Researcher: The target is a DUF6894 family protein from an unclassified Methylobacterium.

Target sequence: MRYFFDVHAGSLSDWDDVGIFVKDLDDAVSHATYMLAVVLGDIDRLGGDRHAVIMIRDSSGIPIATVKGHGREEPRVIFSLRR

Starting nanobody, numbered sequentially: QVQLQESGGGLVQAGGSLRLSCAASGSTYRILSAGWYRQAPGKQREFVAISLLSLTKSAGSVKGRFTISRDNAKNTVYLQMNSLEPEDTAVYYCNVALGGRDYWGQGTQVTVSA

Modelled complex:
Amino acid sequence: MRYFFDVHAGSLSDWDDVGIFVKDLDDAVSHATYMLAVVLGDIDRLGGDRHAVIMIRDSSGIPIATVKGHGREEPRVIFSLRR
Amino acid sequence: QVQLQESGGGLVQAGGSLRLSCAASGSTYRILSAGWYRQAPGKQREFVAISLLSLTKSAGSVKGRFTISRDNAKNTVYLQMNSLEPEDTAVYYCNVALGGRDYWGQGTQVTVSA
């Protein structure tokens, strides 16, 4: 299934217009969790505040989950109420 | 399989320019993050430049002389190196985050002669 992964971190805002094919939503969450780790690490290197959000959109472009990171805390996964 | 192909290194006189390339092949994923690092003999590998999506930055030691850029259509990252100094002599490595994985290039030698 194809999912889109938008990145928000401070003034950085990137809309994913390509998407990634993965097996299911669990794999999409795993991919977003990896993206979050990369983004937070890069922001840390750049001297920014370690805060970022990865928004997962389904094949129709509808937001269905977010993966949030702050500091060195465990990522939080928040699923949309819509299905 | 994802493969990285680094190129553009070589010998150059001080004040000269080089453009390094790092091309990712074997994937339809776009590059999330890319960076250039360098290691001179007997020294630790050091950060040179990074591109995180649309955000870019270079290390203070190369500020204003080195610029990272990317071409998403070619899945390729570049390091434009201007005003080269002998202190820039090192092996340069590209590093990319692509498709949920992290990849390192083999390294390309840059030698700047006085």
């Amino acid at each position: 299934m194809r999912y889109f992964f938008d990145v928000h971190a401070g003034s950085l805002s990137d809309w994913d217009d390509v998407g990634i094919f993965v097996k299911d939503l669990d794999d999409a969450v795993s991919h977003a969790t990896y993206m979050l780790a990369v983004v937070l690490g890069d922001i840390d290197r750049l001297g920014g505040d370690r805060h970022a959000v990865i928004m997962i959109r389904d094949s129709s472009g509808i937001p269905i989950a977010t993966v949030k990171g702050h500091g060195r805390e465990e990522p939080r996964v928040i699923f949309s109420l819509r299905r | 399989q994802v493969q990285l192909q680094e190129s553009g290194g070589g010998l150059v006189q001080a004040g000269g320019s080089l453009r390094l390339s790092c091309a990712a092949s074997g994937s339809t994923y776009r590059i999330l993050s890319a960076g250039w690092y360098r290691q001179a003999p007997g020294k630790q590998r050091e950060f040179v430049a990074i591109s995180l999506l649309s955000l870019t930055k270079s290390a203070g030691s190369v500020k204003g002389r080195f610029t990272i850029s990317r071409d998403n259509a070619k899945n390729t990252v570049y390091l434009q190196m201007n005003s080269l100094e002998p202190e820039d002599t090192a092996v340069y490595y590209c590093n990319v985050a692509l498709g949920g994985r992290d990849y390192w290039g083999q390294g390309t030698q840059v030698t700047v002669s006085a």

Modeller: Every structure and binding outcome here is computed, not measured.

Researcher: The first round is S54A/A97S in the binder. S54 grazes target L12, and A97 rests on target V38. Is the effect on affinity positive, negative, or null?

Modeller: Negative, as predicted. A54 changes little, while S97 only brushes target Y34 and V38. A hydroxyl may suit that greasy patch poorly.

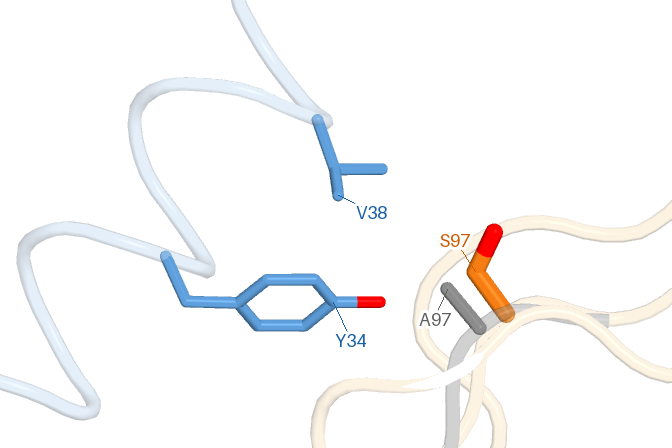
A97S beside target Y34 and V38, with the old side chain gray, the new orange and target residues blue. Throughout, dashed lines are the polar contacts of just the one model drawn; some don't hold up in repeat predictions, and the text doesn't count them.

Researcher: Next is L53Y/G100D. L53, in CDR2, lies against target V7, L12 and D14; G100, in CDR3, skims target H31 and Y34. Stronger or weaker binding?

Modeller: Much stronger in the prediction, so this becomes the parent. Y53 keeps the same partners, D100 hardly engages, and binder Y29, L52 and K57 gain contacts. The ring may fill its site better, though either substitution could contribute.

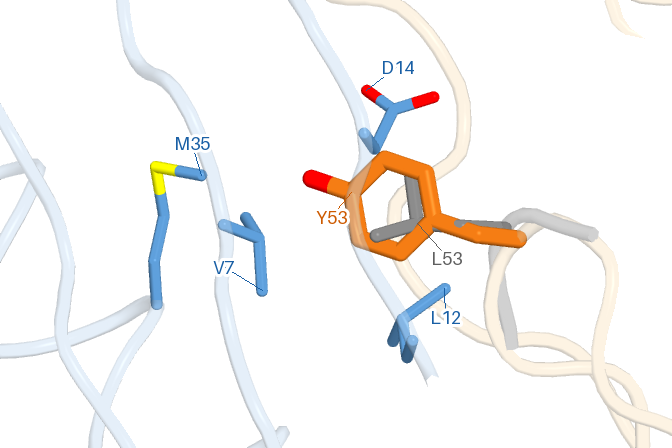
L53Y with target V7, L12, D14 and M35.

Researcher: Does L52I/Y53M/D102L compromise recognition? L52 nestles among target L12, V39, D42, I43 and L46, Y53 sits as described, and D102's backbone hydrogen-bonds to target Y34.

Modeller: Yes, predicted recognition is severely compromised. No reliable binding geometry emerges, so contacts cannot explain why.

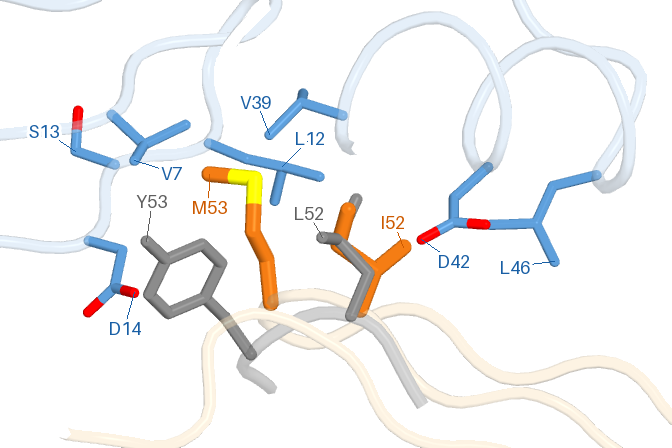
Y53M and L52I near target V7, L12, D14, V39, D42 and L46.

Researcher: Would Y53F/G99Y/D100R give me a better binder? Y53 covers target V7, L12 and D14, while G99 and D100 only skim the helix around target Y34.

Modeller: Yes, a better predicted binder, and the new parent. F53 keeps its partners without the hydroxyl. Y99 reaches target I20, V22 and H31. R100 forms a salt bridge with target D27, leans on H31 and hydrogen-bonds to it through the backbone. CDR3 probably gains by gripping surface it previously skimmed.

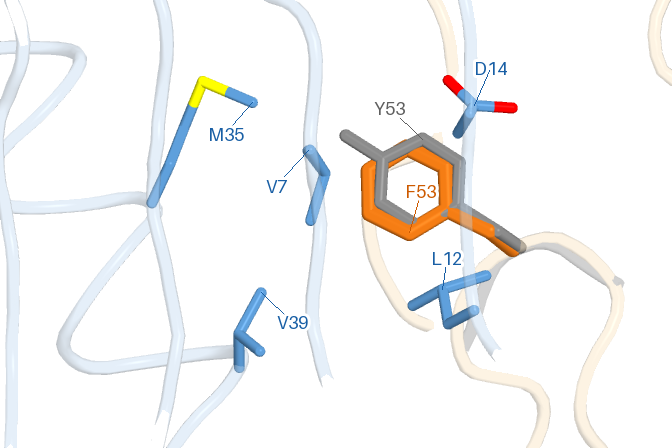
Y53F with target V7, L12, D14, M35 and V39.

Researcher: With S58Y/Y99N, is the complex more or less stable? S58 has no lasting contact; Y99 spans target I20, V22 and H31.

Modeller: Far less stable, by prediction. Neither new residue holds the target, and binder R30 loses its links to target F5 and D16. Asparagine probably cannot replace the ring's broad nonpolar face.

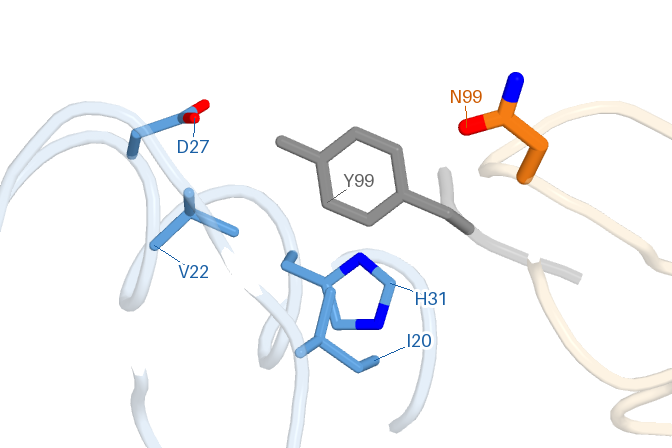
Y99N near target I20, V22, D27 and H31.

Researcher: F53G/R100S replaces the ring on target V7, L12 and D14 and the arginine on target D27 and H31. What is the effect on affinity?

Modeller: Negative in the model. Both small residues make only glancing contact, and binder R30 again loses target F5 and D16. Lost packing and charge pairing could both matter.

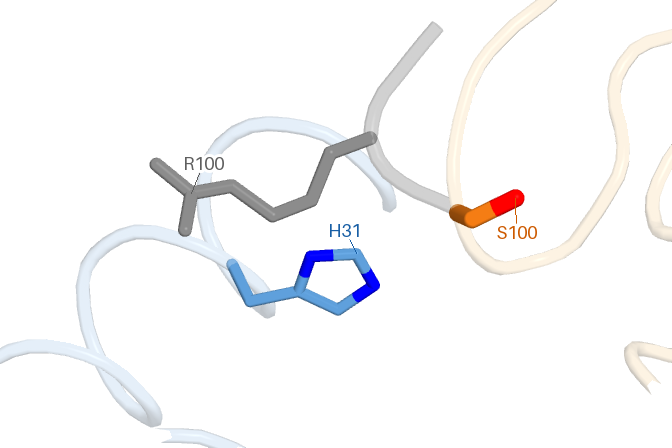
R100S near target H31, with the old binder laid onto the new pose.

Researcher: In S33G/L98W, S33 starts out hydrogen-bonded to target D42, and L98 grazes target H31 and Y34. Stronger or weaker?

Modeller: Much weaker, as computed. Glycine forfeits the hydrogen bond, and W98 merely brushes target Y34. Binder A97, Y99 and R100 each lose a contact, suggesting the bulk disturbs CDR3.

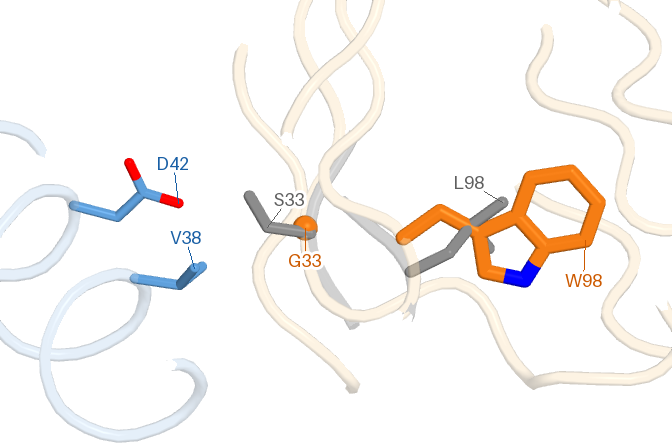
S33G and L98W, with target V38 and D42.

Researcher: Does A97G/R100M compromise recognition? A97 now rests on target Y34 and V38, and R100 pairs with target D27.

Modeller: Yes, predicted recognition suffers. G97 scarcely reaches target Y34. M100 contacts target S30 and H31 and keeps the backbone hydrogen bond, but cannot form a salt bridge. The missing methyl and charge are both plausible costs.

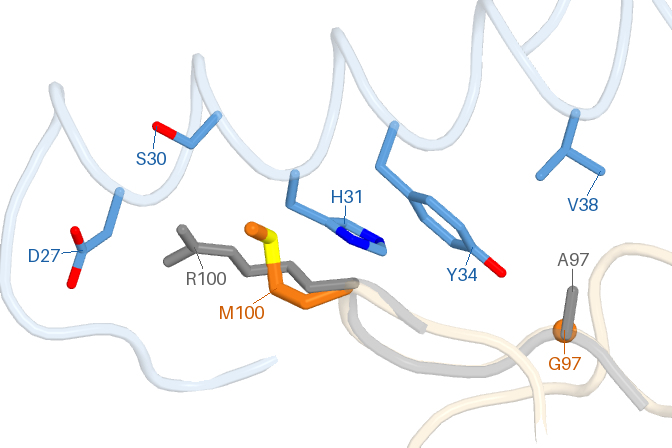
R100M and A97G with target D27, S30, H31, Y34 and V38.

Researcher: Would Y29A/L32I give a better binder? In CDR1, Y29 touches target I20, and L32 lies on target Y34 and M35.

Modeller: Yes, a better one is predicted, and it becomes the parent. A29 nearly lets go of target I20, while I32 keeps both partners and adds V38. Isoleucine may fit the helix more closely, and the tyrosine seems dispensable, perhaps because binder Y99 also covers that spot.

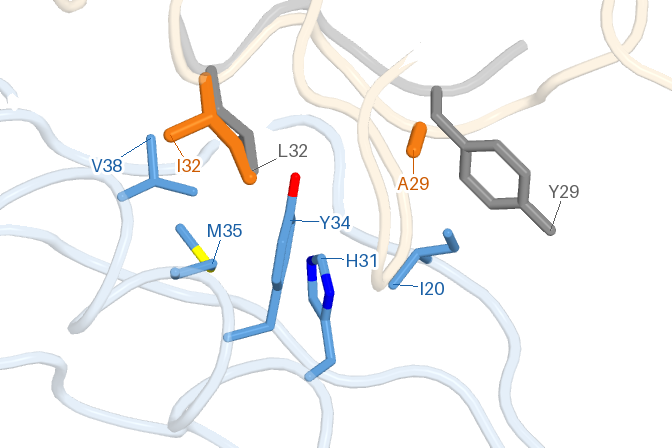
L32I and Y29A with target I20, H31, Y34, M35 and V38.

Researcher: Now T28V/R30Y/F53R. T28 skims target V18 to I20. R30 pairs with target D14 and D16 and hydrogen-bonds to F5's backbone. F53 covers target V7, L12 and D14. More or less stable?

Modeller: Much less stable in the prediction. V28 has no steady partner. Y30 hydrogen-bonds to target D16 and touches V18 and I20, but loses the salt bridges. R53 takes over the bonds to target D14 and F5, yet leaves L12. Relocating the charge apparently does not repay the lost hydrophobic cover.

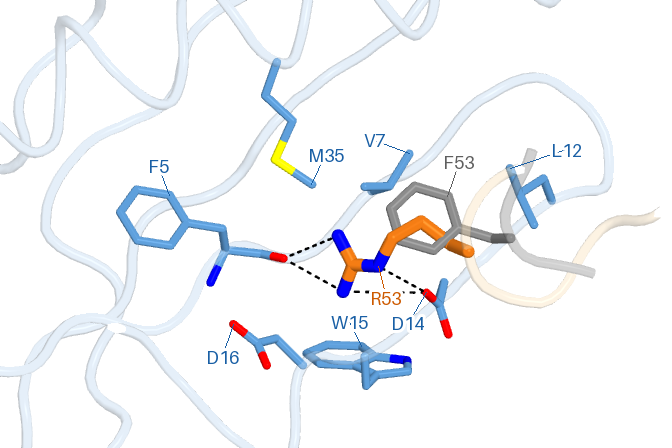
F53R with target F5, V7, L12, D14 and D16.

Researcher: How does F53L/L98F affect affinity? F53 occupies that same site, and L98 just grazes target H31 and Y34.

Modeller: The computed effect is strongly negative. L53 keeps the same neighbours but may fill the space less well. F98 adds nothing, and binder A97 and R100 lose contacts as they did with W98, hinting that large rings there unsettle the loop.

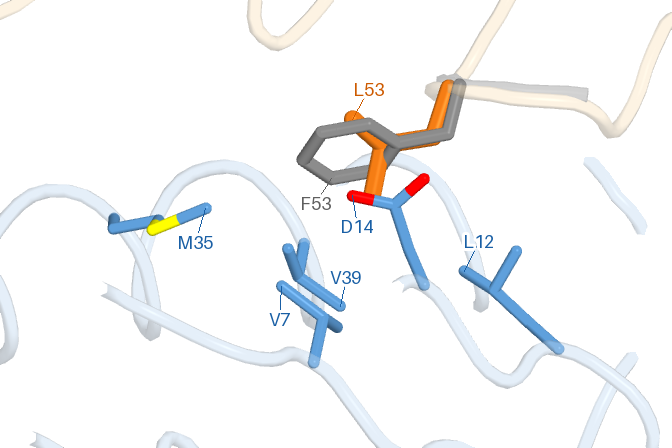
F53L with target V7, L12, D14, M35 and V39.

Researcher: L52G/A97L changes the leucine between target L12 and the V39 to L46 stretch, plus the alanine on target Y34 and V38. Stronger or weaker?

Modeller: Far weaker by prediction, with no trustworthy docking. An emptied hydrophobic site or crowding at binder 97 could be responsible, but that is conjecture.

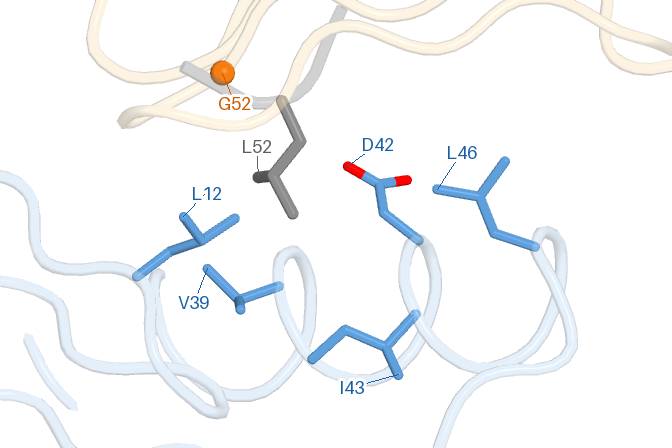
L52G with target L12, V39, D42, I43 and L46.

Researcher: Does F53I/L55N compromise recognition? F53 meets target V7, L12 and D14; L55 bridges target L12 and L46.

Modeller: Yes, heavily, in the model. Both keep their partners, so the contacts alone don't explain it. Isoleucine lacks the flat ring, and asparagine puts a polar amide between two leucines.

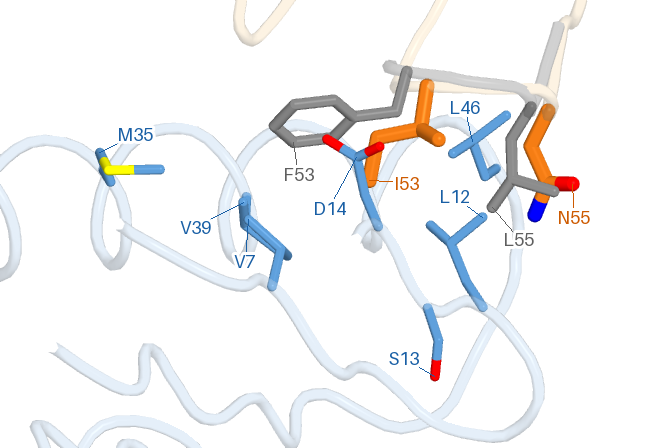
F53I and L55N with target V7, L12, D14 and L46.

Researcher: Would L52I/R101G/D102Y give a better binder? L52 fills its hydrophobic site, while R101 and D102 make backbone hydrogen bonds to target Y34.

Modeller: No, a much worse one is expected. I52 retains target D42 and L46 but loses L12, V39 and I43, probably because it branches too near the backbone. G101 keeps its bond, while Y102 trades its own for contact with target V38.

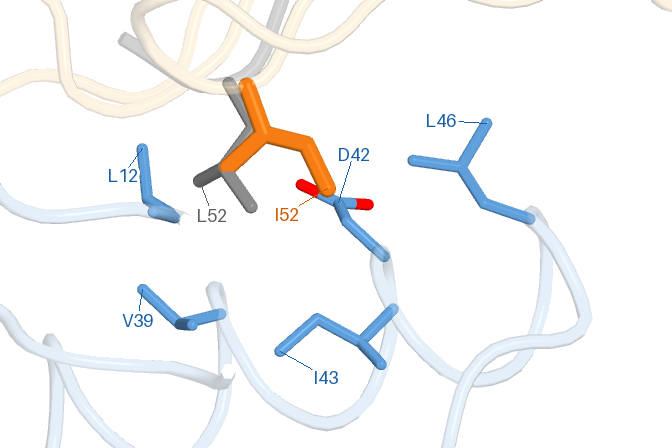
L52I with target L12, V39, D42, I43 and L46.

Researcher: And L52F/R100T? L52 again sits between target L12 and the helix, and R100 holds target D27 and H31. More or less stable?

Modeller: Far less stable, as modelled. F52 keeps all of leucine's partners, though it may crowd them. T100 gives up the salt bridge and only brushes target Y34. The two effects cannot be separated.

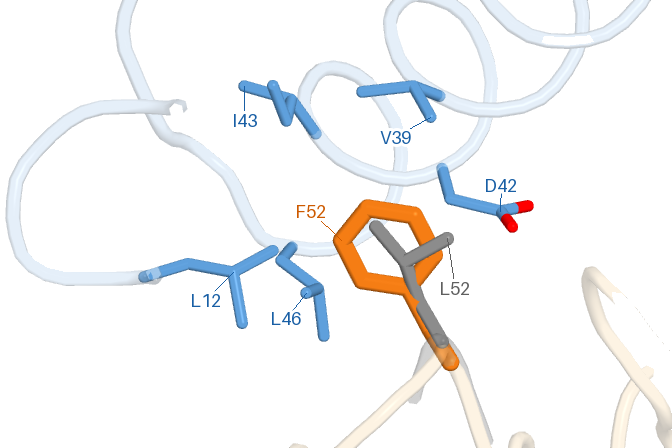
L52F with target L12, V39, D42, I43 and L46.

Researcher: In R30Y/S33G/Y99W, R30 initially holds target F5, D14 and D16, S33 bonds to target D42, and Y99 covers target I20, V22 and H31. Positive, negative, or null?

Modeller: Sharply negative for predicted affinity. Y30 hydrogen-bonds to target D16 and touches I20, G33 loses its bond, and W99 extends to target D27. The extra ring surface seemingly cannot offset the missing polar anchors.

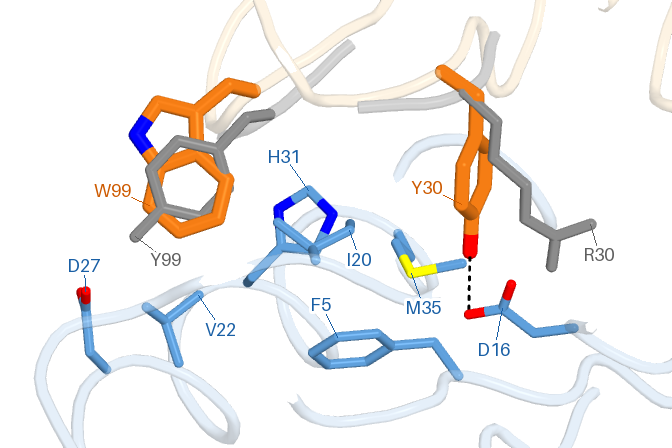
R30Y and Y99W with target F5, D16, I20, V22, D27 and H31.

Researcher: S33W/R100Y replaces the serine bonded to target D42 and the arginine paired with target D27. Stronger or weaker?

Modeller: Much weaker in the prediction, and no dependable arrangement appears. Tryptophan may not fit where serine did, but there are no contacts to confirm that.

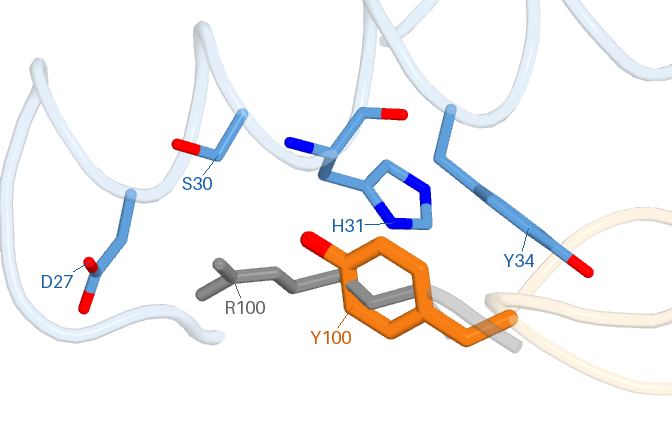
R100Y near target D27, S30, H31 and Y34.

Researcher: Which design is best overall?

Modeller: The parent from round nine, carrying Y29A/L32I/L53F/G99Y/G100R. It is predicted to bind far better than the start, with a confidently modelled interface.

Its sequence: QVQLQESGGGLVQAGGSLRLSCAASGSTARIISAGWYRQAPGKQREFVAISLFSLTKSAGSVKGRFTISRDNAKNTVYLQMNSLEPEDTAVYYCNVALYRRDYWGQGTQVTVSA

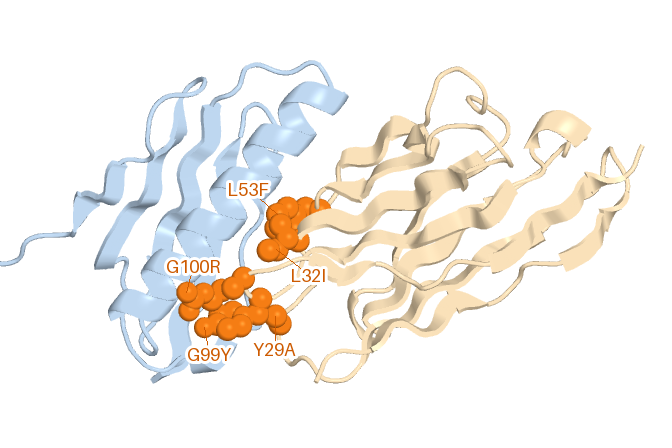
The final complex, target pale blue and binder pale orange, with side chains that differ from the start as orange spheres.

Researcher: What does this target want from a binder?

Modeller: The predictions favor well-fitted hydrophobic side chains flanked by polar anchors, though every round combines substitutions, so individual preferences are inferred.

In CDR2, that means leucines at 52 and 55 between target L12 and the helix, and an aromatic ring at 53 over target V7 and L12. Binder I32 and a small A97 suit target Y34 and V38, and a ring at 99 covers target I20, V22 and H31. The target's aspartates want partners: binder R30 for D14 and D16, S33 for D42, and R100 for D27. Binder F47, I50 and K57 hold the helix end around target R45, while the backbone at 101 and 102 bonds to target Y34.

The predictions argue against reshaping binder L52, adding large rings at 98, putting polar groups on the hydrophobic patches, or removing the aspartates' partners.